# Swapping residues in an antibody Fv against UPF0146 protein HA275_00930

The target is UPF0146 protein HA275_00930 from a Halobacteriales archaeon.

Target sequence: MHSDSTTSLLSILRPFKRLVEVGIGSRFDVAHSLSENRIIVATDIHQCNPPDGVQFVLDDICDPLLDLYSKADIIYALNLPPELHQPTLNVALQVKSKFLFTTLGNDFPEIPVRIETTPGETIYWALE

Starting Fv, with the heavy chain (HC) and light chain (LC) each numbered sequentially: VH: EVQLLESGGGLVQPGGSLRLSCAASGFTISNSDMNWVRQAPGKGLEWVSSIYANNGATYYADSVKGRFTISRDNSKNTLYLQMNSLRAEDTAVYYCAGETLIPAIDVWGQGTTVTVSS VL: DIQMTQSPSSLSASVGDRVTITCRSSQRSGSAVNWYQQKPGKAPKLLIFVAKILQSGVPSRFRGSGSETDFTLTISGLQPEDSATYYCQQNYNGRLTFGGGTKVEIK

Computed backbone of the complex, before any changes:
Amino acid sequence: MHSDSTTSLLSILRPFKRLVEVGIGSRFDVAHSLSENRIIVATDIHQCNPPDGVQFVLDDICDPLLDLYSKADIIYALNLPPELHQPTLNVALQVKSKFLFTTLGNDFPEIPVRIETTPGETIYWALE
Amino acid sequence: EVQLLESGGGLVQPGGSLRLSCAASGFTISNSDMNWVRQAPGKGLEWVSSIYANNGATYYADSVKGRFTISRDNSKNTLYLQMNSLRAEDTAVYYCAGETLIPAIDVWGQGTTVTVSS
Amino acid sequence: DIQMTQSPSSLSASVGDRVTITCRSSQRSGSAVNWYQQKPGKAPKLLIFVAKILQSGVPSRFRGSGSETDFTLTISGLQPEDSATYYCQQNYNGRLTFGGGTKVEIK
């Protein structure tokens, strides 16, 4: 059983074939579920240890290895800090990937977005 | 466990044909950029052909263009290489190779041997 | 087409040595260089991707560096099991190109 948050995120992300999660941190449930039948890479500036099936790469989205993102159908980020909204958008634009994210608490997007409200999450679509 | 398993190699006369198969397990082949890479006896690696996930585009090395056709059957999770008008210089071990999780070939089969000889 | 020039074509070194293999692309492609290890009778194995990122399970004595047209694979503290042929590889315009390979032998 998944939480309402996880259920909402999986419903939105499952249509995509190749995904990159930016800033995975310690929350692995979404990436792990997606990895069962699709391709996912997870990045963070700090070393993380997600379950088998999720390829992890240390990368700073503010000084990124762009080729790492070059095959992404979508880049997504959960609880993305406001200072990373613009840098992540810049990467997504350069590699022509879709981009969505969520925020913590009452943080608002620092970049133009379309808002999608679900039972478990408010989703900010930066690039469709 | 992610695996690729080639089959269909063998001995064939010049001008003959073979179809190589590569069965994938542990990942979905249609979500991956797939390649054939060959290695002649005592030689280095030579790229042969690719099929890309995003648009299904195919690319061929000049040495095989017009003679070889890469394809896949998504329902069987299998990659193919149809090789026609075979020549002695096509003699090699043929590897199925996938770019699955990262922008690099992260999955290799063990290879199938094609020998083109009278 | 891109050409990948790899040097040296072979080298012989002792256990514990630092060895360096270079790979030069004939033009800037913007694409990452990847490094593979191949032991006799076996399929190649990915070591390093995007010039410098170590594949999971690869020992930290392997290090990649470089950018644009010049790339380097370094083995610091060569071990007997590192005896193999090493290949660089790059994608350009949908086509893959491998370097000619570097055979590393232990003295």

All structures and binding changes here are computational predictions, not experimental observations.

## 1. HC Pro103Ser + LC Arg95Pro

HC Pro103, in CDR-H3, rests against target Lys71, while LC Arg95 has no regular target contact. Predicted binding is weaker, so the starting design remains the template, the best design so far. The mutant cannot be placed reliably, leaving the cause unclear.

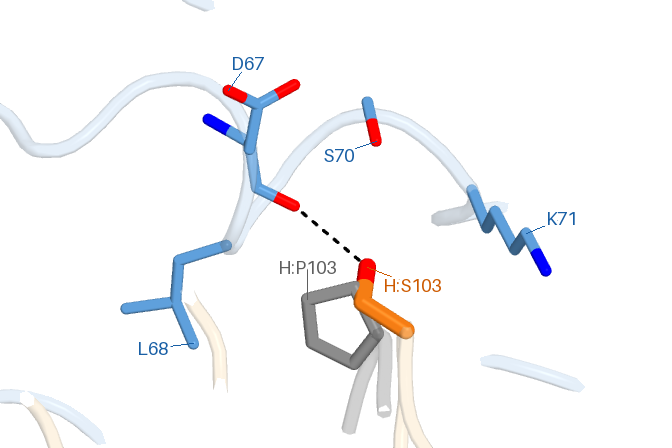
HC Pro103Ser, with the old side chain gray, the new one orange, and target Asp67, Leu68, Ser70 and Lys71 blue. The close-ups each come from a single predicted structure, whose polar contacts are dashed; a bond that most other predictions lack is treated as absent in the text.

## 2. HC Leu101Val + LC Gly30Ser + LC Asn91Asp

HC Leu101, in CDR-H3, lies against target Ile39 and Gln55. LC Gly30 grazes target Asp67, and LC Asn91 makes no lasting contact. The modelled interaction gets much weaker, with no dependable structure to show which swap matters.

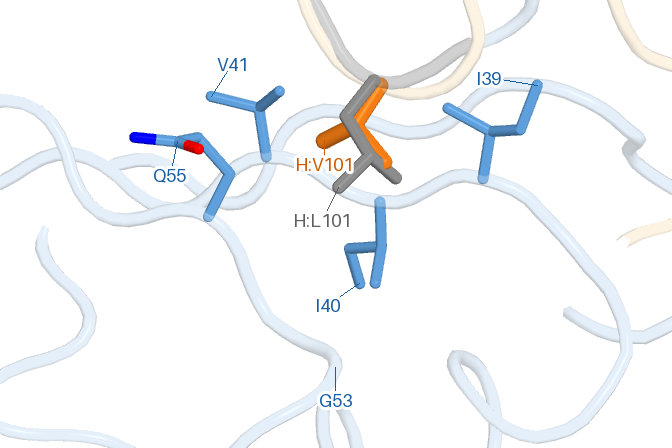
HC Leu101Val, overlaid on the template's pose, near target Ile39, Val41 and Gln55.

## 3. LC Gly30Tyr + LC Ser31Asn + LC Lys52Phe + LC Ile53Leu

LC Gly30 and Ser31 brush target Asp67. In CDR-L2, Lys52 and Ile53 meet target Leu65, with Ile53 also reaching target Val57. Predicted binding is much weaker. The new contacts are uncertain, though the added aromatic rings may crowd these loops.

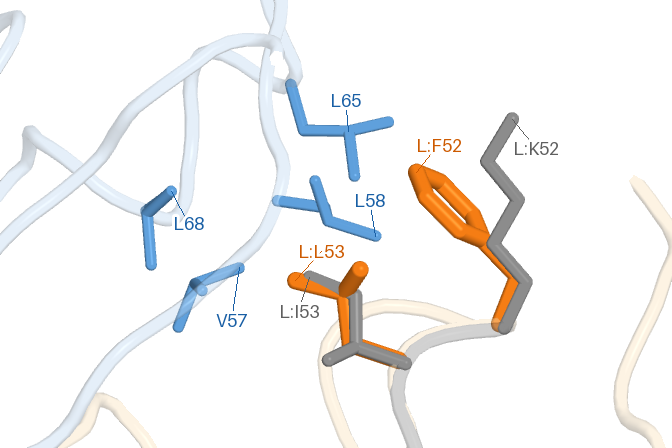
LC Lys52Phe + LC Ile53Leu, overlaid on the template's pose, beside target Val57 and Leu65.

## 4. HC Leu101Val + LC Ile53Val

Both swaps trim a hydrophobic side chain: HC Leu101 touches target Ile39 and Gln55, and LC Ile53 touches target Val57 and Leu65. The modelled interaction gets much stronger, and this mutant becomes the template.

HC Val101 now nestles against target Arg18, Ile39, Ile40 and Val41, while LC Val53 keeps only target Val57. HC Thr100 gains a backbone hydrogen bond with target Arg18 and contact with Ile39. HC Ile102 and Pro103 loosen their hold on target Gln55 and Lys71, respectively.

The shorter, beta-branched valine probably lets CDR-H3 settle against the target's strands. However, mutant 2 also contains HC Leu101Val, so the accompanying swaps matter and the credit belongs to the pair.

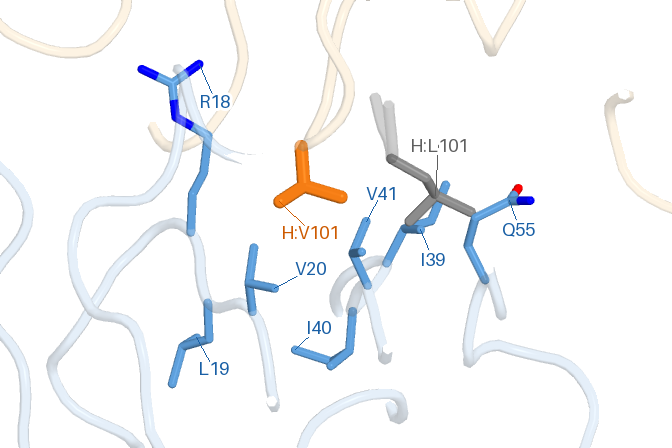
HC Leu101Val among target Arg18, Ile39, Ile40, Val41 and Gln55.

## 5. HC Ser30Leu + HC Ser32Asp + HC Glu99Tyr

HC Ser30 and Ser32 skim target Lys17 and Arg18, respectively. HC Glu99 lies along target Lys71 and forms a salt bridge with it. This mutant's predicted binding is much weaker. No reliable complex emerges, but losing the charge partner of Lys71 is a plausible cause.

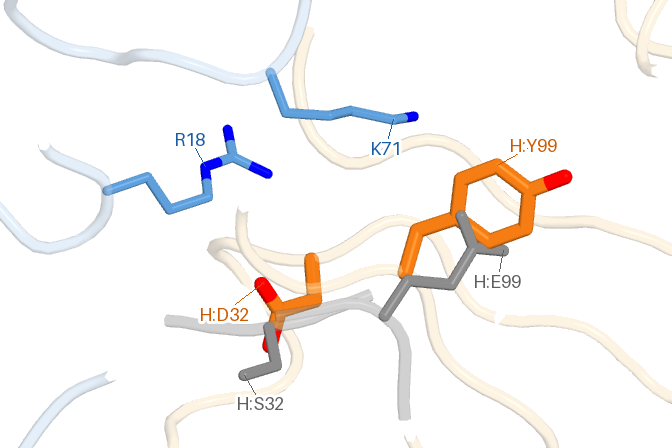
HC Ser32Asp + HC Glu99Tyr with target Arg18 and Lys71.

## 6. HC Ala53Ser + HC Val101Leu + HC Pro103Ser + LC Asn91Asp

HC Val101 sits against target Arg18 and Ile39 through Val41. HC Ala53 lightly contacts target Lys17 and Arg18, HC Pro103 grazes target Asp67, Leu68, Ser70 and Lys71, and LC Asn91 has no stable partner. The modelled interaction gets much weaker. Restoring leucine may undo the close fit of CDR-H3, although the geometry is unresolved.

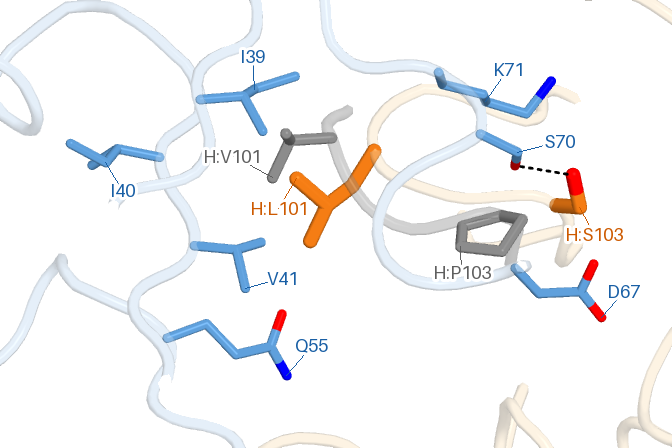
HC Val101Leu + HC Pro103Ser near target Ile39, Val41, Asp67 and Lys71.

## 7. HC Asn31Ser + HC Asp33Asn + HC Pro103Ser + HC Asp106Val

In CDR-H1, Asn31 leans on target Lys17, and Asp33 forms salt bridges with target Arg18 and Lys71. HC Pro103 and Asp106 make glancing contacts, around target Lys71 and Ile39 respectively. Predicted binding comes out much weaker, without a trustworthy pose. Neutral asparagine cannot keep those salt bridges, which makes HC Asp33Asn a likely contributor.

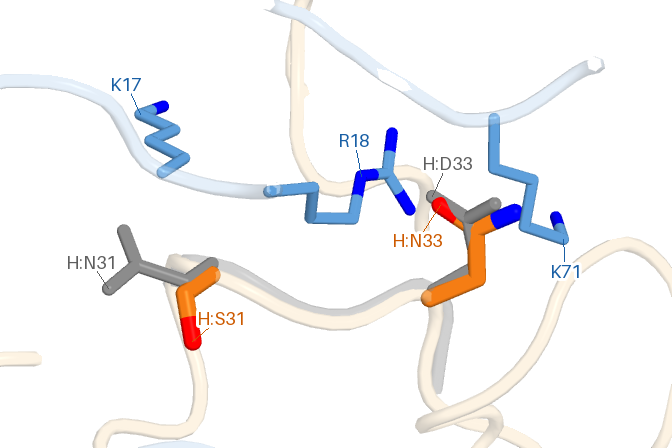
HC Asn31Ser + HC Asp33Asn, overlaid on the template's pose, with target Lys17, Arg18 and Lys71.

## 8. HC Ile102Phe + HC Pro103Ser + HC Asp106Gly + LC Lys52Asp

HC Ile102 brushes target Val41, Gln55 and Lys71, and HC Pro103 and Asp106 also touch only lightly. LC Lys52 rests on target Leu65. Together the swaps make the modelled interaction much weaker, and the placement is uncertain. Removing proline and adding glycine could loosen CDR-H3, while aspartate lacks lysine's long aliphatic stem.

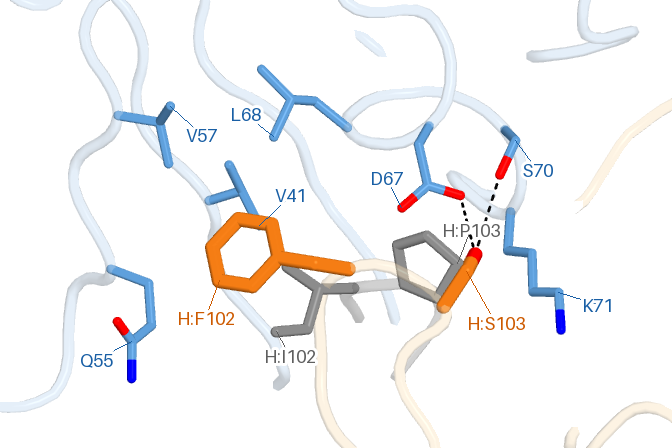
HC Ile102Phe + HC Pro103Ser near target Val41, Gln55, Asp67 and Lys71.

## 9. HC Thr28Ala + HC Thr100Ser + LC Phe49Ser

HC Thr28 grazes target Asn37. HC Thr100 contacts target Ile39 and shares a backbone hydrogen bond with Arg18, while framework LC Phe49 covers target Val57. Predicted binding is much weaker.

HC Ala28 and LC Ser49 hold no consistent contact, and HC Ser100 only skims target Arg18, Ile39 and Lys71. HC Pro103 gains packing against target Lys71, as does LC Val50 against target Leu65. That apparently cannot replace the nonpolar cover lost over Ile39 and Val57.

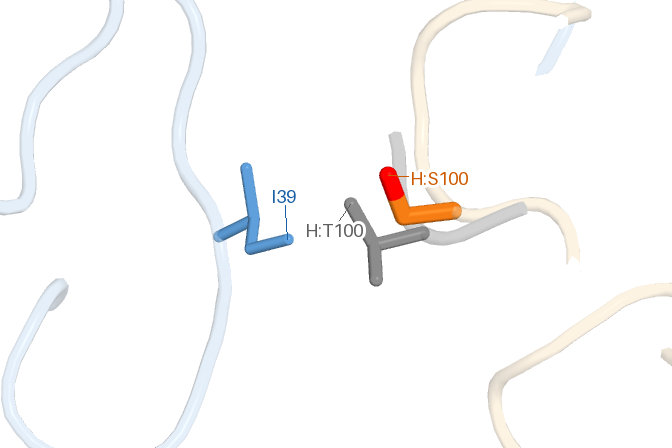
HC Thr100Ser beside target Ile39.

## 10. HC Thr28Ser + HC Pro103Ser + LC Val53Ile

HC Thr28 and Pro103 make light contacts around target Asn37 and Lys71, respectively, and LC Val53 meets target Val57. The modelled interaction gets much weaker, with no clear binding geometry. Every mutant containing HC Pro103Ser has lost ground, suggesting that proline shapes the loop, but that swap never appears alone.

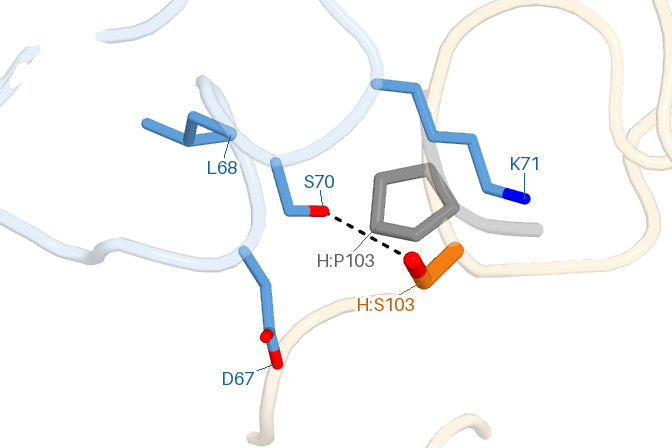
HC Pro103Ser with target Asp67, Leu68, Ser70 and Lys71.

## 11. HC Thr100Val + HC Val101Leu

Both CDR-H3 residues engage target Arg18 and Ile39, and HC Val101 extends to target Ile40 and Val41. With both replaced, predicted binding is much weaker. The new contacts cannot be assigned, but leucine may fit this surface poorly, and threonine's hydroxyl may help organize the loop.

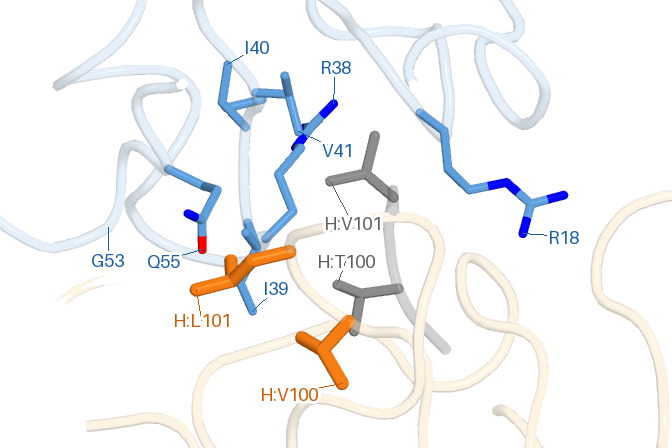
HC Thr100Val + HC Val101Leu, overlaid on the template's pose, near target Arg18, Ile39 and Val41.

## 12. HC Thr28Tyr + HC Ile102Ala

HC Thr28 just reaches target Asn37, and HC Ile102 brushes target Val41, Gln55 and Lys71. The modelled interaction becomes much weaker, and no convincing pose results. Such faint original contacts do not explain so large a loss.

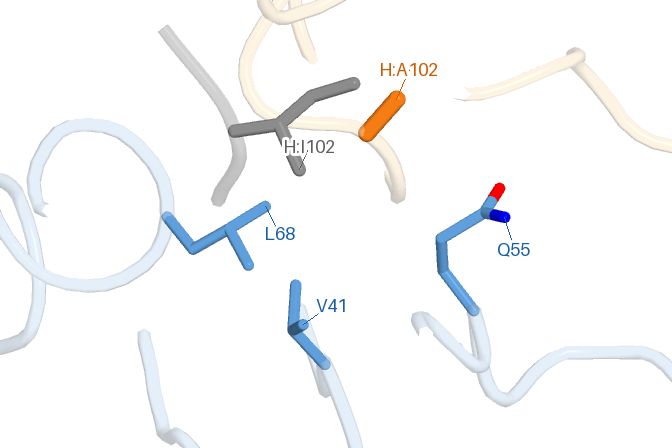
HC Ile102Ala near target Val41, Gln55 and Leu68.

## 13. HC Ala53Val + HC Ile105Val + LC Gly30Ser

HC Ala53, in CDR-H2, skims target Lys17 and Arg18. Neither HC Ile105 nor LC Gly30 consistently touches the target in this template. Predicted binding is stronger, and all three swaps carry forward.

HC Val53 now presses against target Arg18, LC Ser30 grazes target Asp67, and HC Val105 stays out of regular contact. Valine's extra methyl groups may suit the aliphatic part of Arg18, helping offset the loss of that residue's backbone hydrogen bond with HC Thr100.

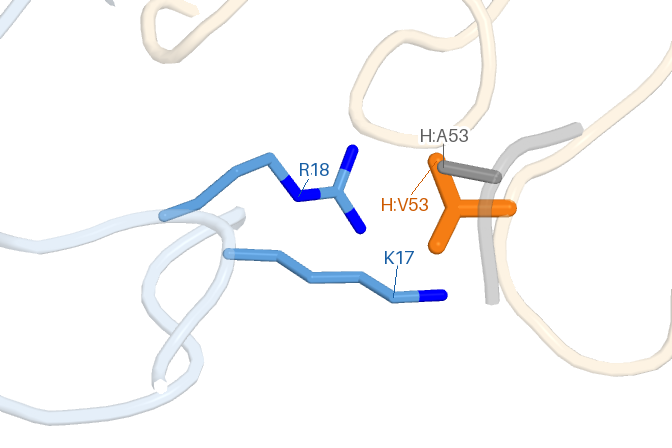
HC Ala53Val beside target Lys17 and Arg18.

## 14. HC Asn55Asp + LC Asn91Asp + LC Gly94Asp

HC Asn55 sits in CDR-H2 and the LC pair in CDR-L3, all without lasting target contacts. The modelled interaction gets much weaker.

LC Asp91 forms a salt bridge with target Lys71, but HC Glu99 loses its packing against that lysine, and the other new aspartates find no target partner. Clustered negative charge or the loss of a flexible glycine may outweigh the new bridge.

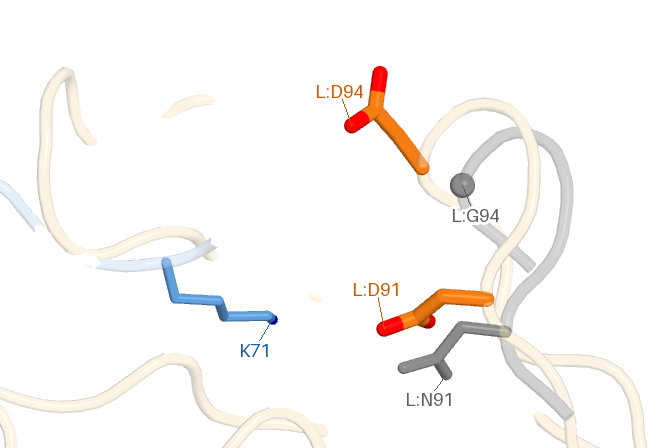
LC Asn91Asp + LC Gly94Asp with target Lys71.

## 15. HC Ser32Ala + HC Asn55Asp + LC Asn91Asp + LC Arg95Pro

None of these residues, spread over CDR-H1, CDR-H2 and CDR-L3, steadily contacts the target in the template. Predicted binding is stronger, making this the new template.

Among the new residues, only LC Asp91 reaches the target, brushing Lys71. Target Asp67 gains a hydrogen bond with LC Ser30 and a backbone one with LC Ser31, while losing its bond with LC Ala32. The benefit therefore looks indirect. Both asparagine swaps also occur in mutant 14, so LC Gly94Asp may be harmful, or HC Ser32Ala + LC Arg95Pro may compensate here.

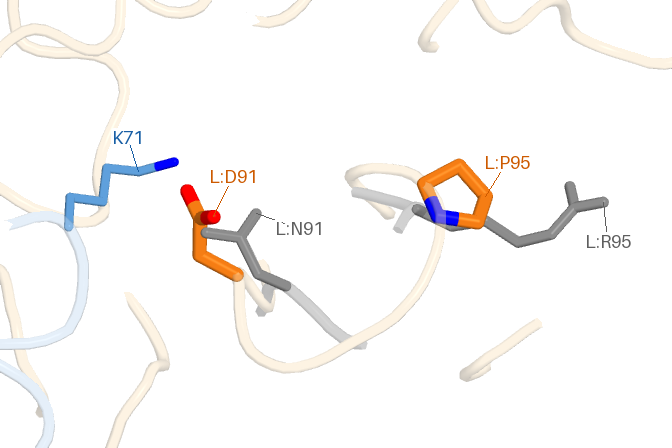
LC Asn91Asp + LC Arg95Pro with target Lys71.

## The resulting design and what the target wants

Mutant 15 is the best overall, with much stronger predicted binding than the start. It combines the swaps of mutants 4, 13 and 15.

Final sequence: VH: EVQLLESGGGLVQPGGSLRLSCAASGFTISNADMNWVRQAPGKGLEWVSSIYVNDGATYYADSVKGRFTISRDNSKNTLYLQMNSLRAEDTAVYYCAGETVIPAVDVWGQGTTVTVSS VL: DIQMTQSPSSLSASVGDRVTITCRSSQRSSSAVNWYQQKPGKAPKLLIFVAKVLQSGVPSRFRGSGSETDFTLTISGLQPEDSATYYCQQDYNGPLTFGGGTKVEIK

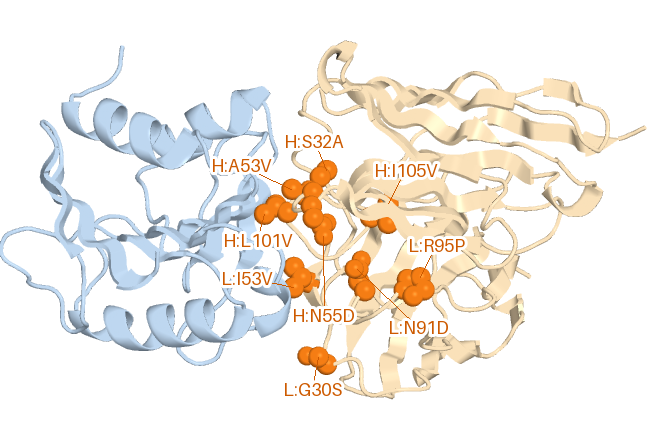
The final complex, with the target pale blue, the binder pale orange, and side chains that differ from the start as orange spheres.

The predictions favor acids facing the target's basic residues: HC Asp33 pairs with Arg18 and Lys71, and HC Glu99 with Lys71. Nearby, HC Asn31 and Val53 lie against target Lys17, with Val53 also covering Arg18.

For the target's hydrophobic Ile39 to Val41 stretch, they favor compact, beta-branched HC Thr100 and Val101. Target Val57 takes nonpolar cover from LC Phe49 and Val53, and target Leu65 suits the long side chain of LC Lys52. Small LC Ser30 and Ser31 supply hydrogen bonds to target Asp67.

Although no swap is tested alone, the predictions argue against neutralizing HC Asp33 or Glu99, restoring HC Leu101, shrinking HC Thr100 or LC Phe49, replacing HC Ile102 or Pro103, and adding an acid at LC position 94.